Q: What is the target?

A: It is a bacterial protein containing a DUF309 domain, and the sequence may cover only that domain.

Q: Where is the site, given these sequences?

Target: MSAPVPTTDPGFPAQWLELAEGICERFYEEFPDHDERYGERGRAYCAHDNAYLVAWLVDALGLAGHASFARNVSWLRGLLEARNFPMEAFRRNLTLVGDAVTRVRPDDAETIARLVAAAGES

Starting nanobody, numbered sequentially along the chain: QVQLVESGGGLVQVGGSLRLSCVVSGSKPLGLEMGWYRQAPGKRREMVADIDFLGSTKYAGSVKGRFTISRDNAKKTSYLQMNNVKPEDTGVYYCRLEYRDDYWGQGTQVTVSS

Here is the predicted structure of the unmutated complex.
Amino acid sequence: MSAPVPTTDPGFPAQWLELAEGICERFYEEFPDHDERYGERGRAYCAHDNAYLVAWLVDALGLAGHASFARNVSWLRGLLEARNFPMEAFRRNLTLVGDAVTRVRPDDAETIARLVAAAGES
Amino acid sequence: QVQLVESGGGLVQVGGSLRLSCVVSGSKPLGLEMGWYRQAPGKRREMVADIDFLGSTKYAGSVKGRFTISRDNAKKTSYLQMNNVKPEDTGVYYCRLEYRDDYWGQGTQVTVSS
């Protein structure tokens, strides 16, 4: 049993937070130098950002519409790029988000792949 | 753009209570941490309370046990419940949102009177 969702997190189902945790575990396996570069705060941003990325992708599969994911990602990319976050790592992170959401939404796999690819264009 | 709008400030009697609110607006309001700082006349701005997006809190020693910070991510709002206020709590209270940068509200005056 996972820990209960914090009482101050009404916008994130526990499932999205669990997906974000898994994305970050995989991300840091692939980019272990980021622990030294960004420290504990970097892992906190990873969890925060990936909870939103998961939520944004799920929303785009529903009422928010497909274009919404790329718009939200573009905003986040601009913010990270201005702070010299490596874009190769960001693009890989987007792929991990797509993989994670596909595991819980397998019928949407083709659409997810298209949305992730579109969001990853510079 | 991210905007922070504070409300709930005003005049409160010693020993009384006041609840401050801060609503974060903007198309994509991300916030790892939300918090409240205050500045009394002639003093530096100081941290009062801080809360991360998972609900973990920190407090200045001078307010611990009297003030409570909370956060509602769906409403993009933080709250500062101020109980048993003292004259030393008088000042301008600023909402803070942190996500790789600091974002600040314009501040709300809290005045504790006898």

A: It is a mostly helical surface with aromatic and hydrophobic groups (Tyr45, His48, Trp75, Leu79, Leu80), charges (Arg41, Asp49, Arg83) and a neighboring N-terminal loop. All structures and binding changes here come from a computational model, and none is measured.

Q: The first step is Gly31Ile/Phe53Met. In CDR1, the backbone of Gly31 hydrogen-bonds to target His48, while Phe53 in CDR2 rests on target Ala47 and His48. What happens?

A: The pair is computed to be strongly unfavorable, with no reliable binding pose. Crowding at 31 or loss of the ring at 53 could be responsible.

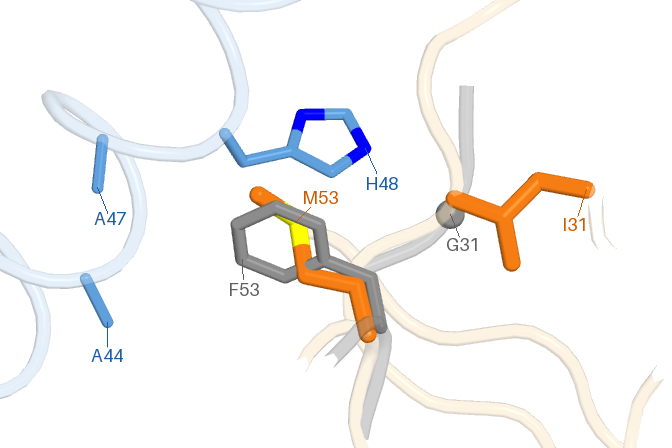
Gly31Ile/Phe53Met is overlaid on the earlier pose near Ala44, Ala47 and His48, with old side chains gray, new ones orange and target residues blue. Dashes in these pictures mark polar contacts in a single prediction; the text goes by what most predictions agree on, which may be fewer bonds.

Q: What about Arg100Gln/Asp101Glu in CDR3? Arg100 forms a salt bridge with target Asp49, lies against Tyr45, Leu79, Leu80 and Arg83, and bonds to Tyr45 through its backbone. Asp101 pairs with target Arg83.

A: This is computed to be highly unfavorable, and the nanobody cannot be placed with confidence. Glutamine gives up a charge and glutamate lengthens the acid, either of which might upset the pairing.

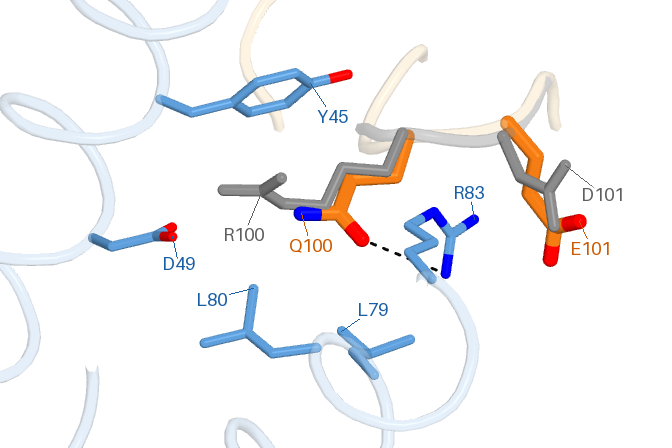
Arg100Gln/Asp101Glu is shown with target Tyr45, Asp49 and Arg83.

Q: Glu33Tyr/Arg100Val changes CDR1's salt-bridge partner for target Arg41, along with the arginine that pairs with target Asp49. How does it fare?

A: It is computed to be unfavorable, and its pose is uncertain. Removing two charge pairs is a plausible cause, though their shares are unknown.

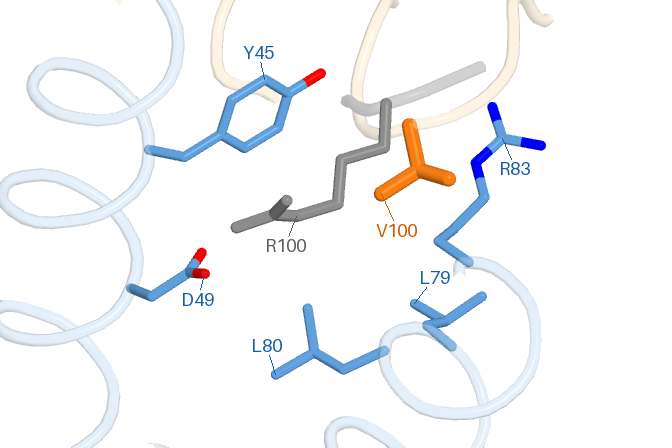
Arg100Val appears beside target Tyr45, Asp49 and Leu79.

Q: And Phe53Thr/Tyr99His? Phe53 covers target Ala47 and His48. Tyr99 in CDR3 sits among target Tyr45, His48, Asp49 and Leu79, hydrogen-bonding to Asp49.

A: Together they are computed to be very unfavorable. No dependable pose emerges, perhaps because both smaller side chains leave the surface around target His48 poorly filled.

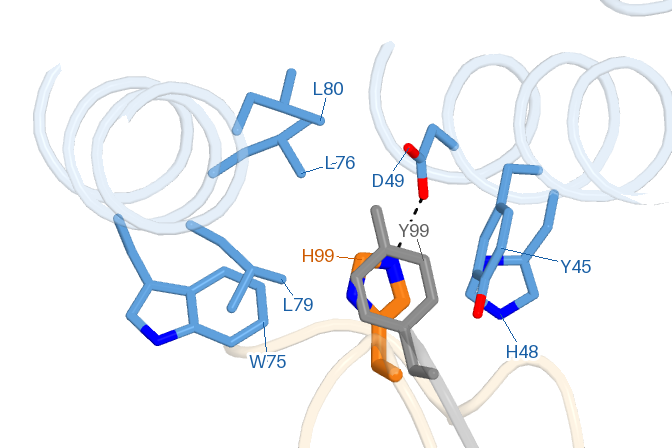
Tyr99His is shown among target Tyr45, His48, Asp49 and Leu79.

Q: Tyr99Asn/Arg100Phe replaces both CDR3 residues that bond to target Asp49. What follows?

A: The step is computed to be strongly unfavorable, without a trustworthy pose. Asparagine is short and phenylalanine has no polar tip, so the target's acid may be left unpartnered.

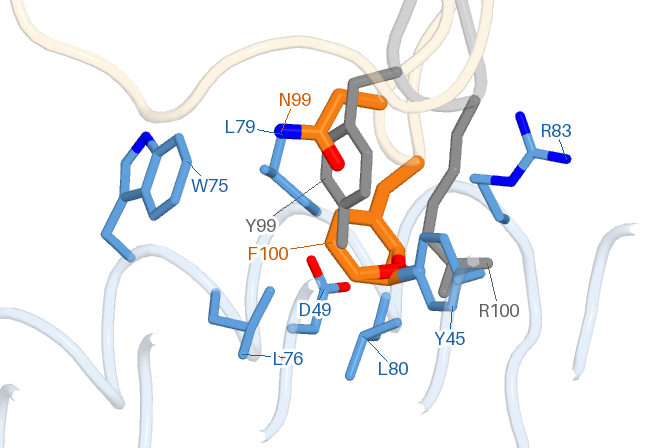
Tyr99Asn/Arg100Phe is drawn with target Tyr45, Asp49, Leu79 and Arg83.

Q: What does Glu33Val do alone, at the salt bridge to target Arg41?

A: That change is computed to be unfavorable. Valine merely rests against the arginine, and the pose shifts. Binder Asp50 takes over the salt bridge, and binder Ser27 and Leu30 reach target Thr7 and Phe12, but packing on target Trp75, His48 and Asp9 is reduced. The acid at 33 seems to help position the nanobody.

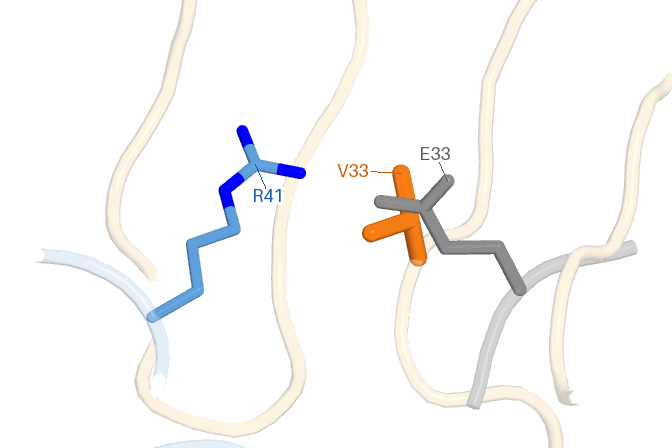
Glu33Val is shown next to target Arg41.

Q: How about Phe53Asn, replacing the ring on target Ala47 and His48?

A: Asparagine is computed to be unfavorable, and the pose becomes doubtful. A small polar amide probably cannot cover this patch as a ring does.

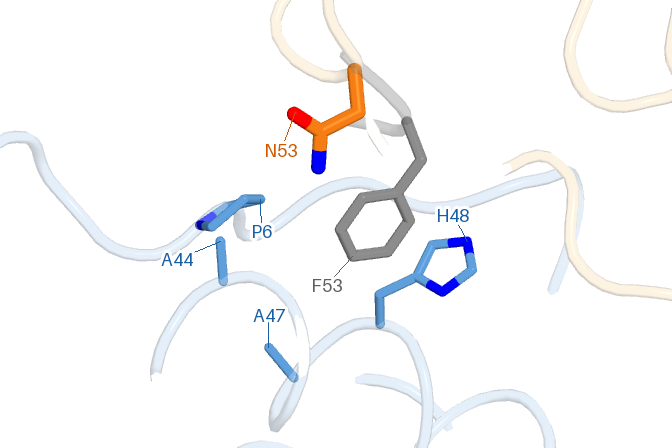
Phe53Asn appears with target Ala44, Ala47 and His48.

Q: Next is Gly55Asn/Glu98Asn. Gly55 in CDR2 grazes target Thr8. Glu98 in CDR3 pairs with target Arg41 and both packs against and hydrogen-bonds to Tyr45.

A: The combination is computed to be unfavorable. Asn98 hydrogen-bonds to both of those partners but has no charge, Asn55 makes no lasting contact, and binder Gly31 loses its bond to target His48. The missing salt bridge may matter, though so may the glycine's flexibility.

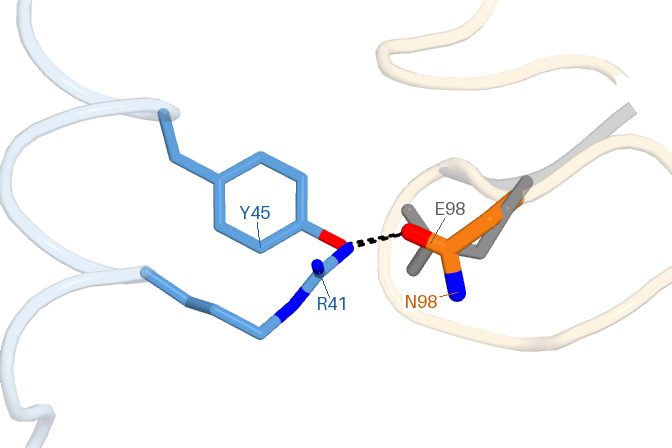
Glu98Asn is shown with target Arg41 and Tyr45.

Q: What comes of Phe53Leu/Tyr103Trp? Phe53 lies on target Ala47 and His48, and Tyr103 in CDR3 only brushes target Arg83.

A: These are computed to be highly unfavorable, leaving no credible pose. Leucine is hydrophobic but lacks a flat face, which could explain it, although the bulkier Trp103 may contribute.

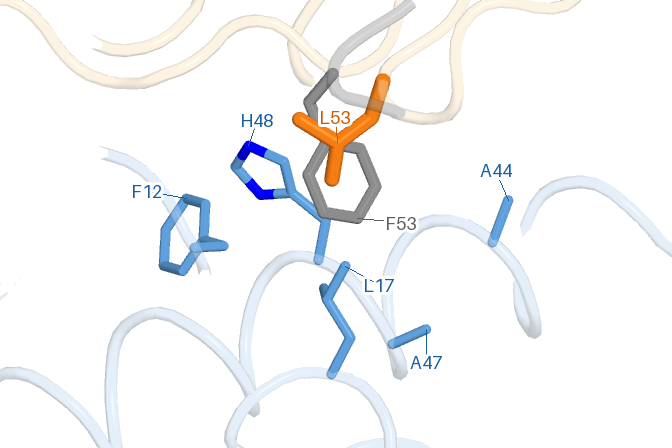
Phe53Leu is drawn near target Phe12, Leu17, Ala47 and His48.

Q: And Leu32Tyr/Gly55Ser? Leu32 in CDR1 nestles against target Ala44, Tyr45 and His48, while Gly55 is at the fringe near target Thr8.

A: This step is computed to be unfavorable. Tyr32 keeps those neighbors and adds target Arg41, but the pose moves and binder Gly31's bond to His48 disappears. Ser55 has no stable contact. Tyrosine may be too large, or replacing Gly55 may itself be costly.

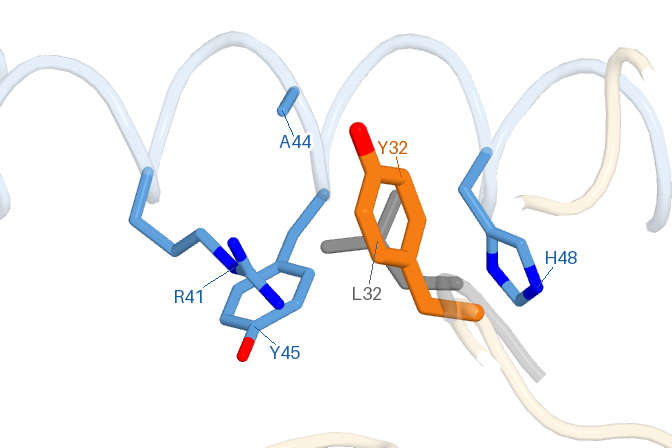
Leu32Tyr is shown with target Arg41, Ala44, Tyr45 and His48.

Q: What does Phe53Trp do to the contact with target Ala47 and His48?

A: Tryptophan is computed to be favorable, and this design becomes the parent sequence. Trp53 keeps both contacts and extends to target Phe12, Leu17 and Ala51. Its double ring appears to fill a hydrophobic patch that phenylalanine only partly covers.

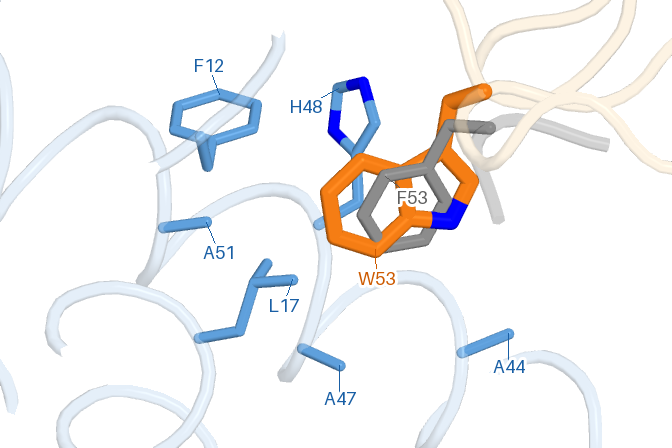
Phe53Trp appears among target Phe12, Leu17, Ala47, His48 and Ala51.

Q: Now comes Gly31Asn/Arg100Gln. Here Gly31 only skims target His48, and Arg100 still pairs with target Asp49 and contacts Tyr45, Leu80 and Arg83.

A: The result is computed to be strongly unfavorable, with no settled pose. Both steps containing Gln100 fare badly, which casts suspicion on it, but neither isolates it.

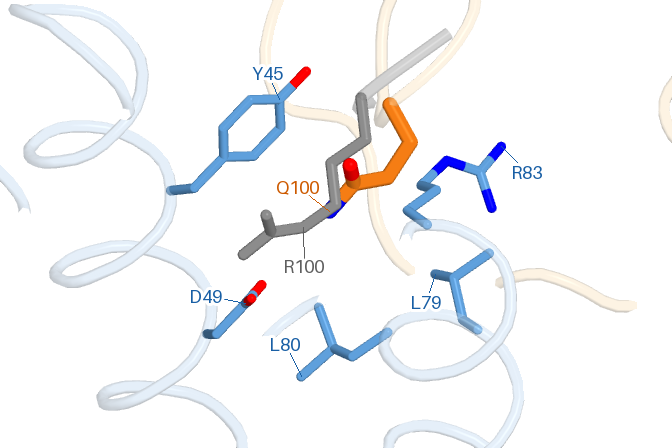
Arg100Gln is shown beside target Tyr45, Asp49, Leu80 and Arg83.

Q: What about Lys28Met/Arg100Tyr? Lys28 in CDR1 now lies on target Trp56 and Trp75, and Arg100 holds its salt bridge to target Asp49.

A: The pair is computed to be favorable, so both enter the parent sequence. Met28 touches target Trp75. Tyr100 hydrogen-bonds to target Asp49, keeps the backbone bond to Tyr45, and packs against Tyr45, Leu79, Leu80 and Arg83. Binder Tyr103 loses a hydrogen bond to Arg83. Tyrosine plausibly serves both the leucines and the acid, and methionine suits an aromatic neighbor, but neither can be credited alone.

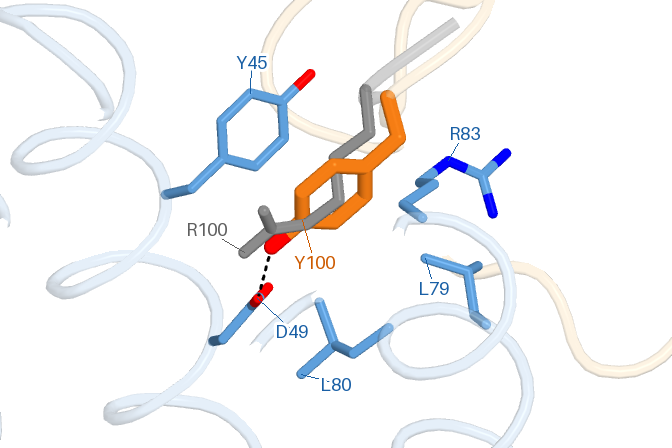
Arg100Tyr is drawn with target Tyr45, Asp49, Leu79, Leu80 and Arg83.

Q: Pro29Val/Met34Val is in CDR1. Pro29 sits against target Tyr52 and Trp75, while Met34 has no consistent target contact. How does it do?

A: It is computed to be favorable, and both valines join the parent sequence. Val29 keeps proline's partners and adds target His48, and binder Met28 reaches target Trp56. Val34 makes no steady contact. The loop may settle better against these aromatics, through either change.

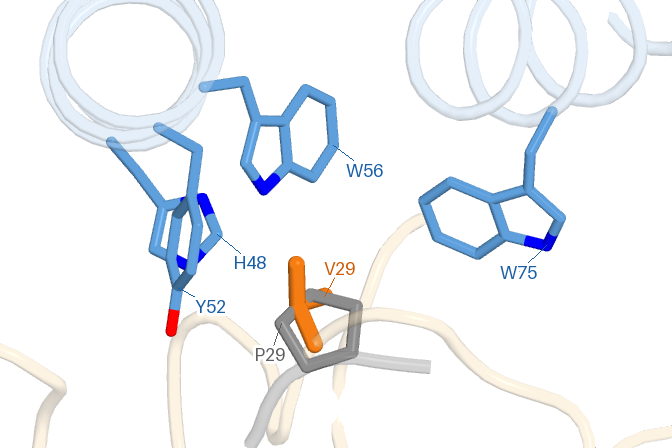
Pro29Val is shown with target His48, Tyr52, Trp56 and Trp75.

Q: And Gly31Asn/Tyr99Ile? Gly31 is just within reach of target His48. Tyr99 bonds to target Asp49 amid Tyr45, His48, Trp75 and Leu79.

A: This is computed to be very unfavorable, and no convincing pose remains. Isoleucine offers neither ring nor hydroxyl, a likely cost, though Asn31 could also interfere.

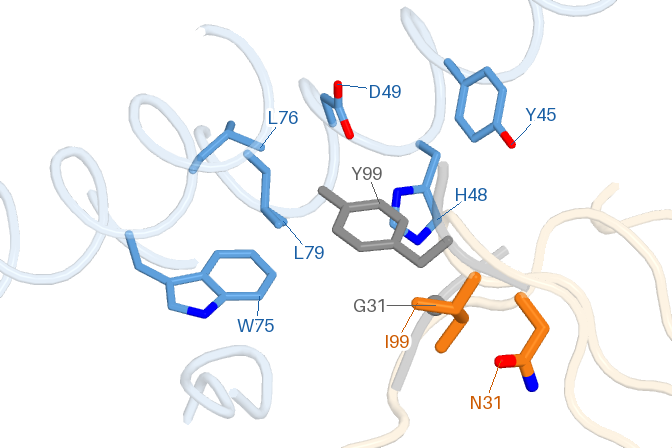
Gly31Asn/Tyr99Ile appears near target Tyr45, His48, Asp49 and Trp75.

Q: What happens with Tyr100Asn, replacing the residue that spans target Tyr45, Asp49, Leu79, Leu80 and Arg83?

A: On its own it is computed to be strongly unfavorable. Asn100 retains the backbone bond and contact with target Tyr45 and Arg83, but loses Asp49 and both leucines. Binder Val29 gains target Trp56, evidently too little to compensate. Reach seems essential at 100.

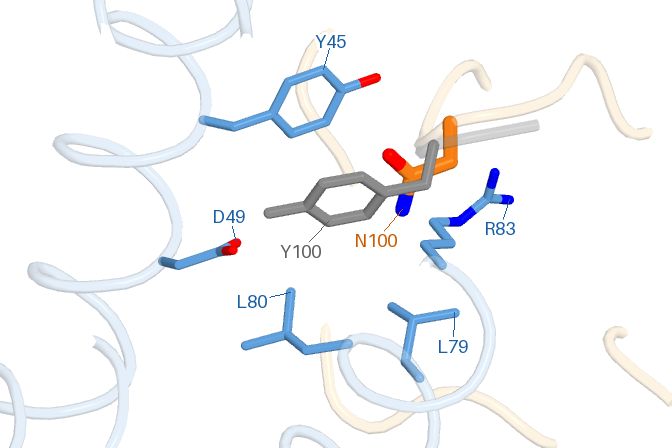
Tyr100Asn is shown with target Tyr45, Asp49, Leu79, Leu80 and Arg83.

Q: How does Tyr100Asp/Tyr103Ala compare? Tyr100 bonds to target Asp49 beside the leucines, and in this parent sequence Tyr103 hydrogen-bonds to target Arg83.

A: It is computed to be highly unfavorable, with an unresolved pose. Aspartate is short and may repel target Asp49, while alanine cannot supply the bond to Arg83.

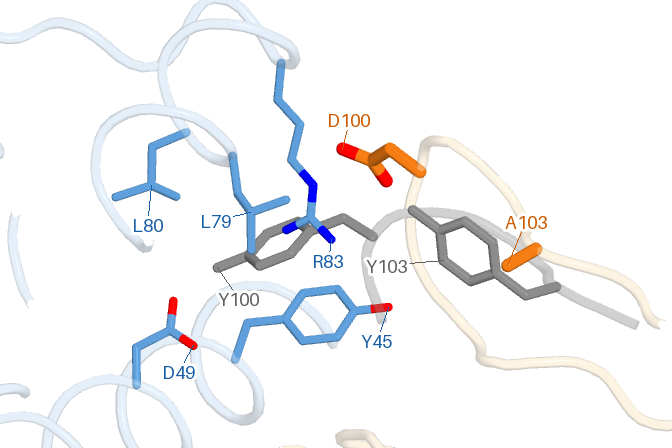
Tyr100Asp/Tyr103Ala is drawn with target Tyr45, Asp49 and Arg83.

Q: Met28Lys/Tyr100Arg restores two starting residues. Met28 rests on target Trp56 and Trp75, and Tyr100 links target Asp49 with the leucines. What is the effect?

A: It is computed to be about neutral, so the parent sequence stays. Lys28 keeps both tryptophans and hydrogen-bonds to target Asn72. Arg100 preserves the packing and forms a salt bridge with target Asp49, and binder Glu98 gains contact with target Tyr45. The earlier advantage of Met28/Tyr100 may depend on the surrounding sequence, and the contacts do not show why.

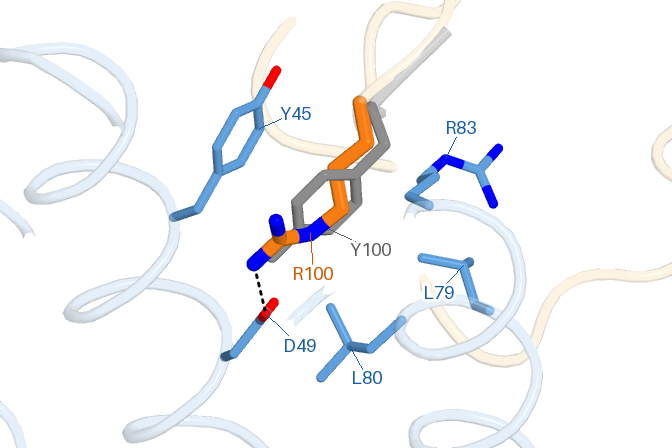
Tyr100Arg appears with target Tyr45, Asp49, Leu79, Leu80 and Arg83.

Q: Which design is best overall?

A: It carries Lys28Met/Pro29Val/Met34Val/Phe53Trp/Arg100Tyr. It is computed to be much more favorable than the start, with a confidently predicted interface.

Its sequence: QVQLVESGGGLVQVGGSLRLSCVVSGSMVLGLEVGWYRQAPGKRREMVADIDWLGSTKYAGSVKGRFTISRDNAKKTSYLQMNNVKPEDTGVYYCRLEYYDDYWGQGTQVTVSS

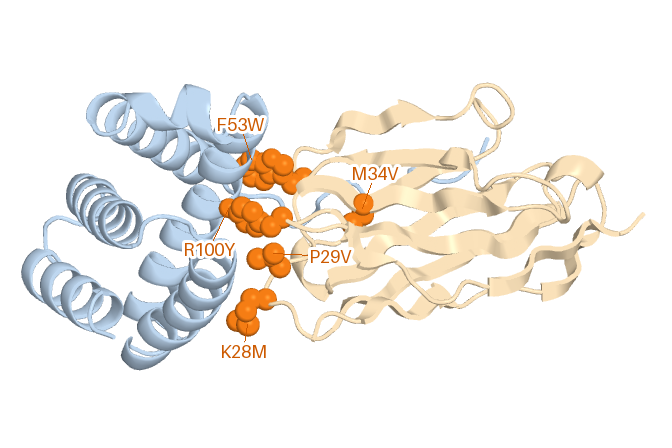
The whole final complex has the target in pale blue, the binder in pale orange and side chains that differ from the start as orange spheres.

Q: What does this target want from a binder?

A: The predictions favor a large aromatic at binder position 53, ideally tryptophan, over target Phe12, Leu17, Ala47, His48 and Ala51. At 100 they favor a long side chain with a hydrogen-bond donor at its tip, tyrosine or arginine, covering target Leu79 and Leu80 while reaching Asp49. Tyr99 engages the same acid and appears worth keeping, though it is never changed alone.

Around these, the favored design has Glu33 and Glu98 facing target Arg41, and Asp101 and Tyr103 facing target Arg83. Val29, Leu32 and a long side chain at 28 pack along the target's aromatics. The predictions argue against small or nonaromatic residues at 53, short ones at 100, and removing the acid at 33. Replacing Gly31 or Gly55 also looks risky, although that evidence comes only from paired changes.